The target is the head-tail adaptor protein from Phyllobacterium.

Target sequence: MVAQGQSFNYARAQTTALRLLEKFGQFGEIWRDVPGSGPVWDPGETTIQKTPCTLAVLRFDNRDIDGSLIKASDKKVYIAAKGLAIVPVTTDKLMIGGLSHSLVRVWPLNPAGTNVYFEVQARN

Starting nanobody, numbered sequentially along the chain: QLQLVESGGGLVQAGGSMRLSCAASGSLSSHWVGWHRQAPGKQRELVAAIFNGNTYYDDSVKGRFTISRDNTKNTVYLQMNSLKVEDTAVYYCARPIGASGGYAYWGQGTQVTVSS

Here is the predicted structure of the unmutated complex.
């Protein structure tokens, strides 16, 4: 049954990611462009909202790297959802070690409808 | 609602040391807590942050500043050693997570002035 396999993989992946975040979590920031506070027809200058987060940074498995969708230099990053009021989206930037990364894809993990962590594909 | 109060600033000679305190009216243990500074005419910048024993330092202060936390007092400290004139700024502590992200709770700031 495909559903059983997905449920089991989800639980195992969740446990591993949470353990990595707990033991090896490092500081990061999510940077989001926010419209100016003016009226709709003249909102003013865009600002950057910086939200601190806890990251675990890994590499993609060689089996997953194909050179187009997932590149060898891409980072697999877990972002803890606990204490994070925003949901990362692909228009955000992720600051890792002071270097800006695009979020190519974002996968929330929410087995019971509540986000526990996000797996992101980050590209420098 | 959460309140943060900075203290410990003042005038100090270059090469000196100073410890800043950030006292919170509620728990800080489940969030990154950051010290930021704003020098005259400059934008506010993150200096150091702490969460669960993990720390972050801006390169300009690494090796000179130490951030720490006393969970029993809901207080975060910034120990500043080998101070330089360019460390002169208003120092703010901040905690993220209000309704929409970003740093949502800020103290009123404490002035640090480093004289040569």
């Amino acid at each position: 049954m495909v559903a059983q396999g997905q449920s089991f993989n989800y639980a195992r992946a969740q446990t591993t990611a949470l353990r990595l975040l707990e033991k090896f979590g490092q500081f990061g920031e999510i940077w989001r462009d926010v419209p100016g506070s003016g009226p709709v027809w003249d909102p003013g200058e865009t600002t950057i909202q910086k939200t601190p987060c806890t990251l675990a940074v890994l590499r993609f498995d060689n089996r997953d790297i194909d050179g187009s969708l997932i590149k060898a230099s891409d980072k697999k990053v877990y972002i803890a959802a606990k204490g994070l009021a925003i949901v990362p989206v692909t228009t955000d930037k992720l600051m890792i070690g002071g270097l800006s990364h695009s979020l190519v894809r974002v996968w929330p993990l929410n087995p019971a409808g509540t986000n526990v962590y996000f797996e992101v594909q980050a590209r420098n | 609602q959460l309140q943060l109060v900075e203290s410990g600033g003042g005038l100090v000679q270059a090469g000196g040391s100073m410890r800043l305190s950030c006292a919170a009216s509620g728990s800080l243990s489940s969030h990154w807590v950051g010290w930021h500074r704003q020098a005259p005419g400059k934008q506010r910048e993150l200096v150091a942050a702490i969460f669960n024993g993990n720390t972050y330092y801006d390169d300009s202060v690494k090796g000179r500043f130490t951030i720490s936390r006393d969970n029993t007092k809901n207080t975060v400290y910034l120990q500043m050693n080998s101070l330089k004139v360019e460390d002169t700024a208003v120092y703010y502590c901040a905690r993220p997570i209000g309704a929409s992200g970003g740093y949502a709770y800020w103290g009123q700031g404490t002035q640090v002035t480093v004289s040569s």

All structures and binding outcomes here come from computational prediction, and none has been measured.

## Round 1: Y103S

The binder's CDR3 residue Tyr103 hydrogen-bonds to target Glu29 and rests against target Pro52. Is Y103S favourable for binding?

Prediction: No, it looks highly unfavourable. No reliable binding pose emerges, perhaps because serine is too short to replace the ring against Pro52. The parent sequence, meaning the best design so far, stays unchanged.

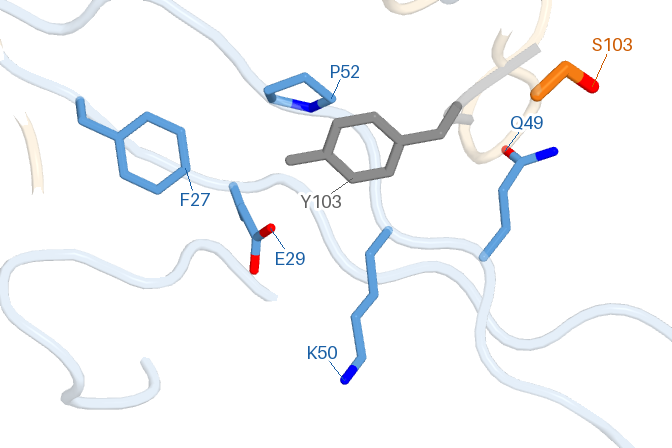
Y103S overlaid on the parent pose near target Glu29 and Pro52, with the old side chain gray, the new one orange and target residues blue. Dashes in these pictures mark polar contacts in a single prediction; the text follows the consensus of the predictions, so the two can differ.

## Round 2: I97Q and G101S

In CDR3, Ile97 grazes target Ala85, while Gly101 lightly touches target Gln49, Thr51, Ala85 and Ile86. Do I97Q and G101S together compromise binding?

Prediction: Yes, modelled binding is severely compromised, and the binder cannot be placed confidently. Serine may crowd a spot suited to glycine, but the two edits' effects cannot be separated.

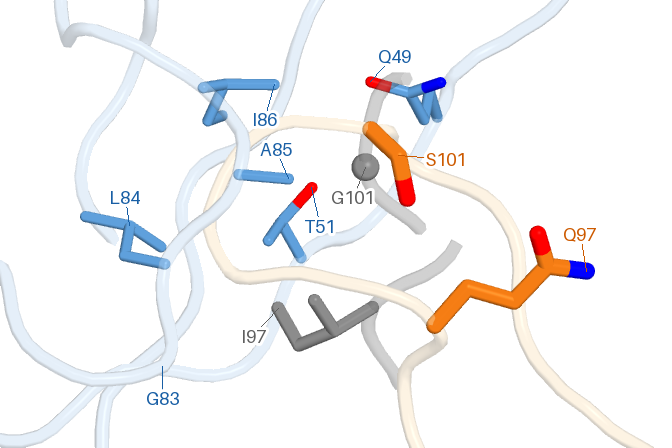
I97Q and G101S overlaid on the parent pose near target Gln49, Thr51, Ala85 and Ile86.

## Round 3: G102Y

The backbone of Gly102, in CDR3, hydrogen-bonds to target Thr51. Does G102Y improve or worsen binding?

Prediction: It greatly worsens expected binding, leaving no dependable pose. The hydrogen bond probably requires a close approach to the target strand, which a bulky ring would obstruct.

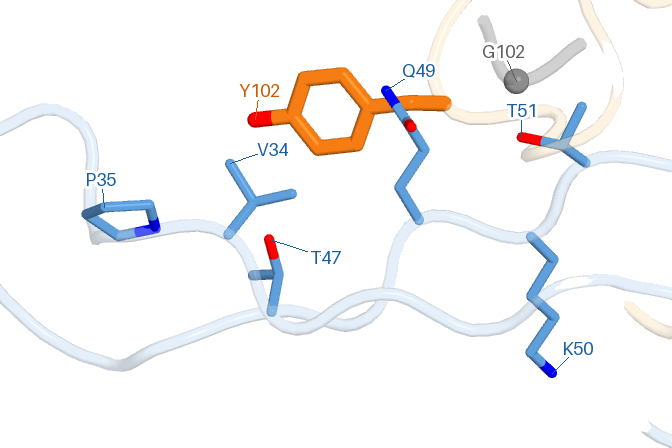
G102Y overlaid on the parent pose near target Gln49, Lys50 and Thr51.

## Round 4: G102D

How does G102D, which replaces that same glycine bonded to target Thr51, alter the interaction?

Prediction: The computed interaction is sharply diminished, and its geometry is uncertain. Aspartate is much smaller than tyrosine, so even a modest side chain may be too much here.

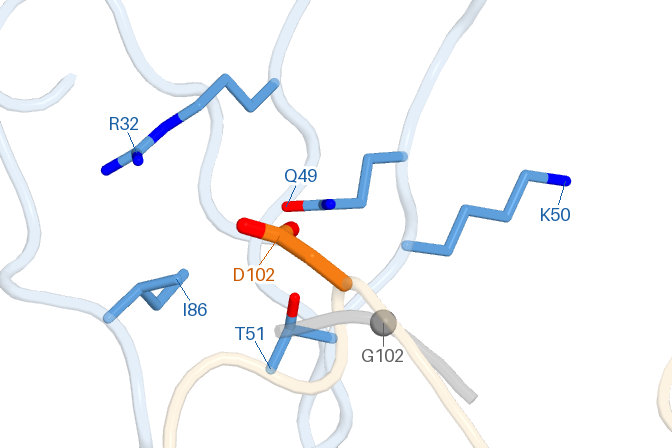
G102D overlaid on the parent pose near target Arg32, Gln49 and Thr51.

## Round 5: P96L and Y103F

CDR3 residues Pro96 and Tyr103 both lie against target Pro52, and the tyrosine also bonds to target Glu29. Do P96L and Y103F make the association less stable?

Prediction: Yes, the modelled association is far less stable, with no trustworthy pose. Phenylalanine lacks tyrosine's hydroxyl and leucine lacks proline's rigidity, and either loss could matter.

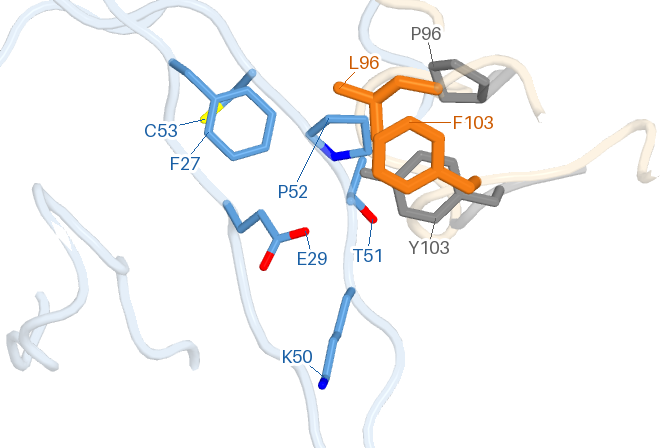
P96L and Y103F overlaid on the parent pose near target Glu29 and Pro52.

## Round 6: H31G and N52E

His31 in CDR1 brushes target Gly83, while Asn52 in CDR2 has no consistent partner. Are H31G and N52E favourable for binding?

Prediction: Yes, the pair looks favourable, and both edits enter the parent sequence. Glu52 lies against target Lys82 and forms a salt bridge with it. Gly31 makes no lasting contact, and binder Trp32 loses its hydrogen bond to the backbone of target Cys53. The charge pairing plausibly explains the gain, although neither edit is tested alone.

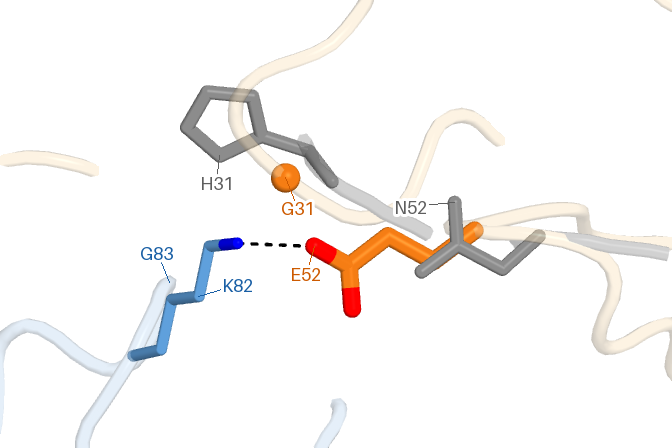
H31G and N52E with target Lys82 and Gly83.

## Round 7: Y103V

In the updated parent sequence, Tyr103 has no persistent contact with the target. Does Y103V compromise binding?

Prediction: Yes, expected binding is badly compromised, and no credible pose remains. The contacts do not explain this, though the aromatic ring may help hold CDR3 in shape.

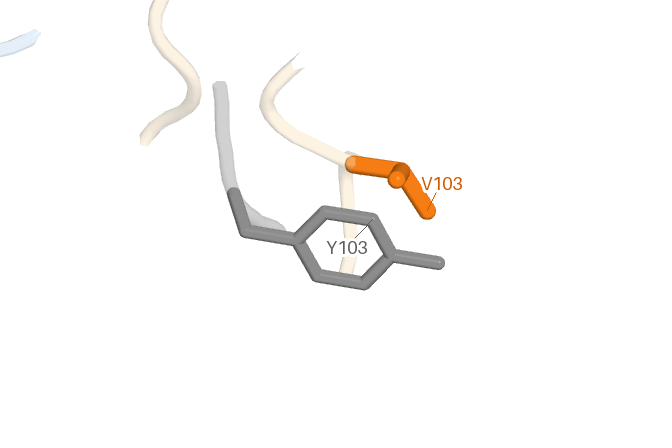
Y103V overlaid on the parent pose, with no target residue close enough to draw.

## Round 8: S100T

Ser100 in CDR3 makes no regular target contact in the parent sequence. Does S100T improve or worsen binding?

Prediction: It improves computed binding and is carried forward. The Thr100 backbone hydrogen-bonds to target Gln49, as serine's did in the starting design. Threonine's branched side chain may help indirectly, by favouring a loop shape that presents this backbone.

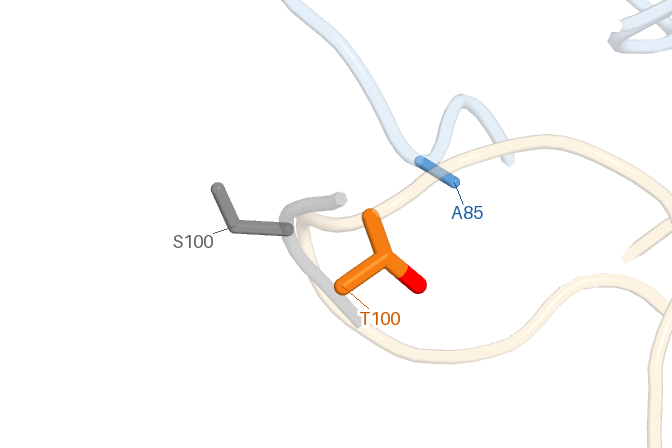
S100T with target Ala85.

## Round 9: G102T

Binder Gly102 still bonds through its backbone to target Thr51. How does G102T alter the interaction?

Prediction: The modelled interaction is greatly diminished. Thr102 only skims target Gln49, Lys50 and Thr51, and the backbone bonds from binder positions 100 and 102 both disappear. The added side chain seems to push the loop off the strand.

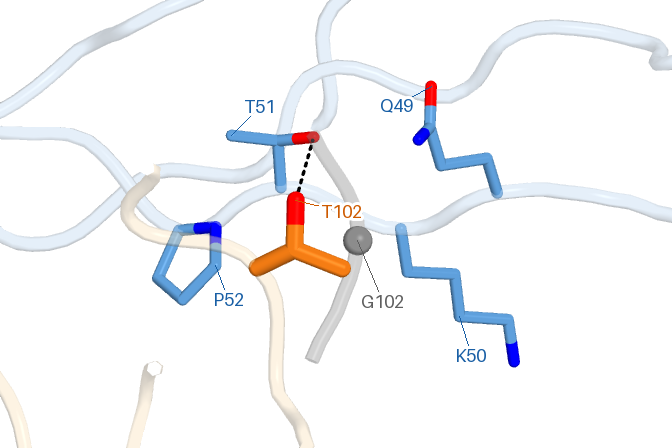
G102T with target Gln49, Lys50, Thr51 and Pro52.

## Round 10: N54D

Asn54 in CDR2 makes glancing contact with target Gly25 and Thr54. Does N54D make the association less stable?

Prediction: Yes, it is expected to be much less stable, and the binder's placement becomes unreliable. Such light contacts explain little. Possibly the negative charge sits poorly near the backbone carbonyl of Gly25, to which asparagine could donate a hydrogen bond.

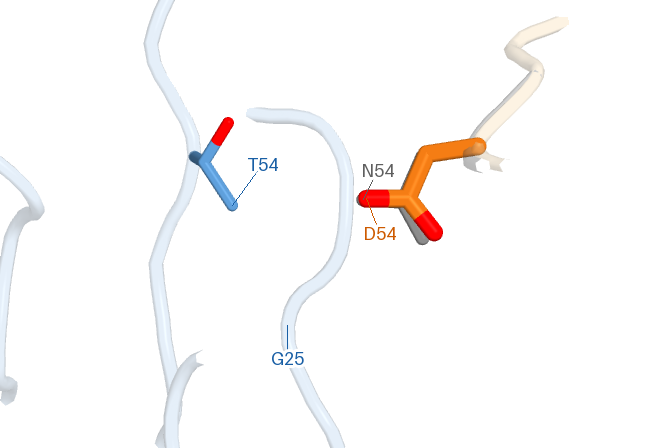
N54D overlaid on the parent pose near target Gly25 and Thr54.

## Round 11: Y56H

Tyr56 in CDR2 presses against target Phe27. Is Y56H favourable for binding?

Prediction: No, it looks unfavourable. His56 still meets Phe27, but its smaller, more polar ring is probably a poorer partner for that hydrophobic side chain.

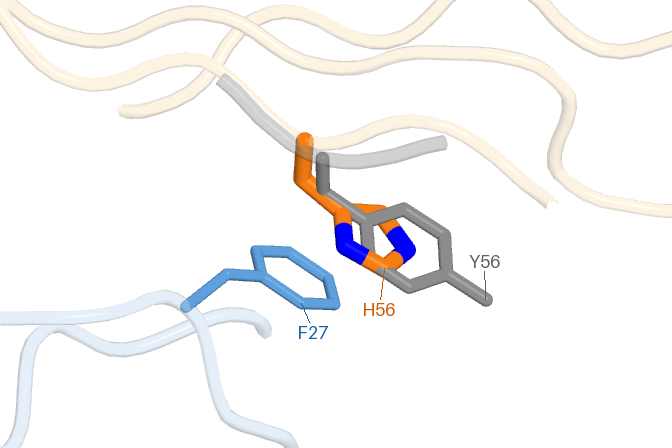
Y56H with target Phe27.

## Round 12: G101F

Binder Gly101 sits just within reach of target Gln49, Thr51, Ala85 and Ile86. Does G101F compromise binding?

Prediction: Yes, computed binding is heavily compromised. Phe101 retains only a faint contact with Gln49. The ring may not fit between the target's strand and loop, or CDR3 may need glycine's flexibility here.

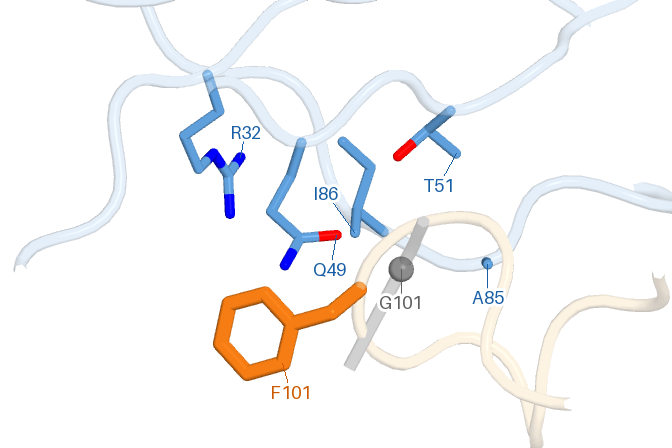
G101F with target Gln49, Thr51, Ala85 and Ile86.

## Round 13: G102D

The parent sequence now carries H31G, N52E and S100T, and Gly102 retains its bond to target Thr51. Does G102D improve or worsen binding in this setting?

Prediction: It again worsens modelled binding by a wide margin. Asp102 holds no stable contact with the target, which fits a need for glycine at this position.

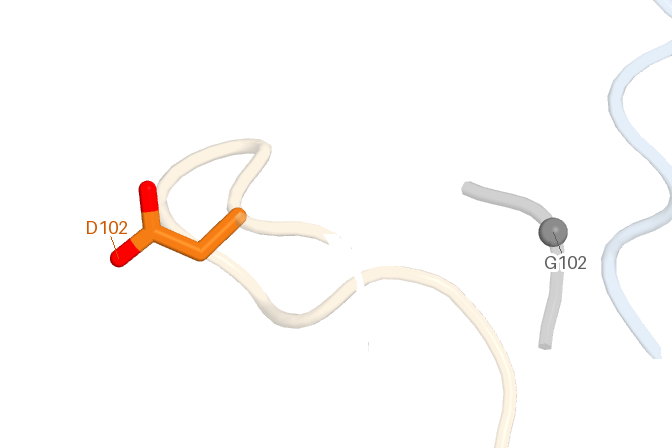
G102D with the parent binder overlaid on the new pose and no target residue close enough to draw.

## Round 14: E52G and A99L

Binder Glu52 forms a salt bridge with target Lys82, and Ala99 in CDR3 grazes target Ala85 and Ile86. How do E52G and A99L alter the interaction?

Prediction: The expected interaction is much diminished, with no convincing pose. Glycine cannot make the salt bridge and leucine may crowd the target loop, so either edit could be responsible.

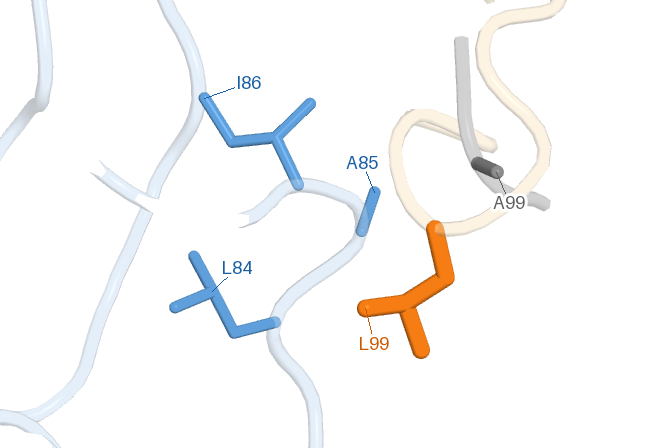
A99L overlaid on the parent pose near target Leu84, Ala85 and Ile86.

## Round 15: F51Y and Y103Q

Phe51 in CDR2 lies against target Lys82 and Gly83, and binder Tyr103 now rests on target Pro52 again. Do F51Y and Y103Q make the association less stable?

Prediction: Yes, the computed association is far less stable, and the pose is unresolved. Losing the ring at 103 would fit the serine and valine results, but the added hydroxyl at 51 may also contribute.

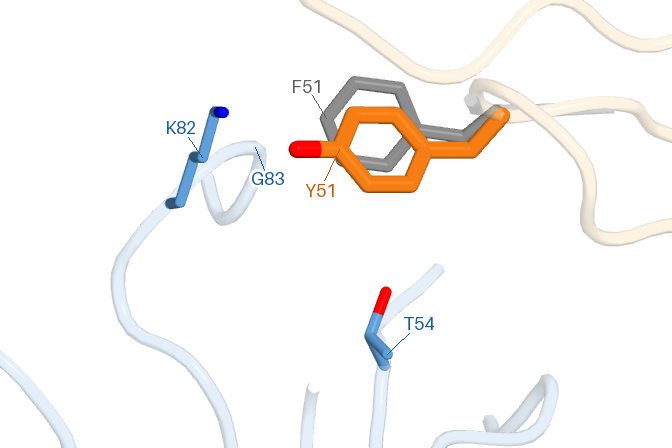
F51Y overlaid on the parent pose near target Thr54, Lys82 and Gly83.

## Round 16: I97G

Binder Ile97 only brushes target Ala85. Is I97G favourable for binding?

Prediction: Yes, it looks favourable and joins the parent sequence. Gly97 touches Ala85 just as lightly, but binder Trp32 regains its bond to the backbone of target Cys53. The backbone bond to target Gln49 also shifts from binder Thr100 to Gly101. A less bulky, more flexible CDR3 may settle better against the strand.

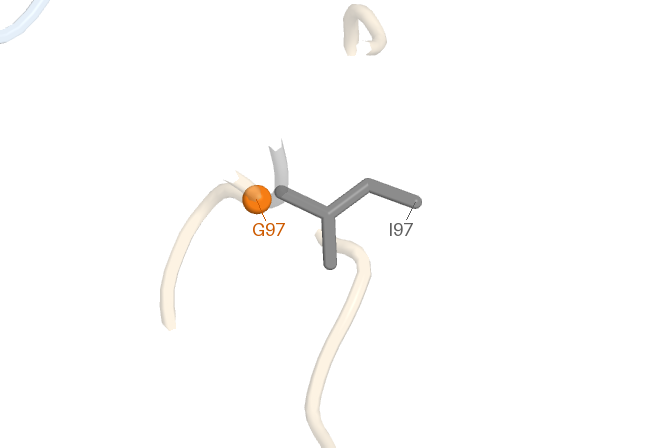
I97G, with no target residue close enough to draw.

## Round 17: Y56R

Binder Tyr56 still sits against target Phe27. Does Y56R compromise binding?

Prediction: Yes, modelled binding is severely compromised. Arg56 keeps contact with Phe27, but binder Leu46 and Ala49 lose theirs, and Trp32 loses its bond to target Cys53. A long, charged side chain probably unsettles this hydrophobic cluster.

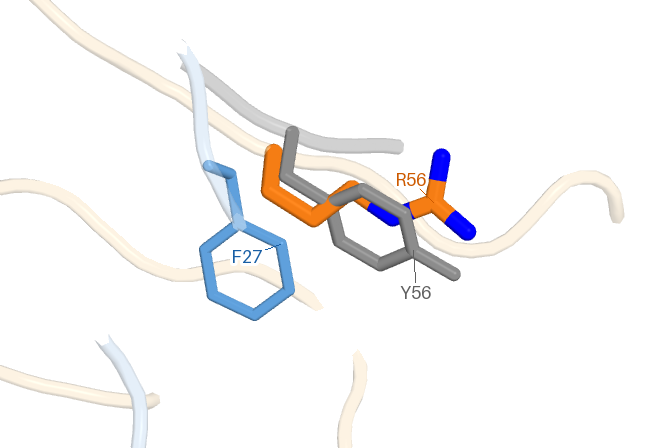
Y56R with target Phe27.

## What does this target want from a binder?

The best design carries H31G, N52E, I97G and S100T. It is predicted to bind far better than the start, with a confidently modelled interface.

Final sequence: QLQLVESGGGLVQAGGSMRLSCAASGSLSSGWVGWHRQAPGKQRELVAAIFEGNTYYDDSVKGRFTISRDNTKNTVYLQMNSLKVEDTAVYYCARPGGATGGYAYWGQGTQVTVSS

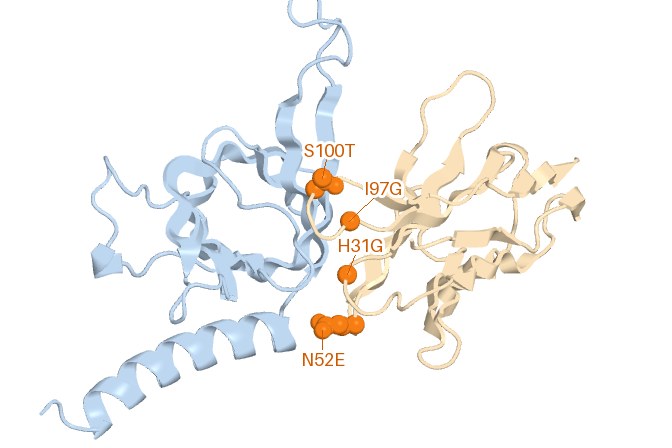
The whole final complex, with the target pale blue, the binder pale orange and side chains that differ from the start as orange spheres.

The predictions favour hydrophobic and aromatic cover for target Phe27 and Pro52. Binder Trp32, Ala49, Tyr56 and framework Leu46 surround Phe27, while Trp32, Pro96 and Tyr103 meet Pro52. Trp32 also hydrogen-bonds to target Thr54 and the Cys53 backbone. At target Lys82, the favoured arrangement combines packing from binder Phe51 with a negative charge from Glu52.

In CDR3, the predictions favour threonine at 100 and glycine at 97, 101 and 102, with the last two bonding through their backbones to target Gln49 and Thr51. They argue against adding side chains at binder positions 101 or 102, placing aspartate at 54, swapping Tyr56 for histidine or arginine, or removing the ring at 103.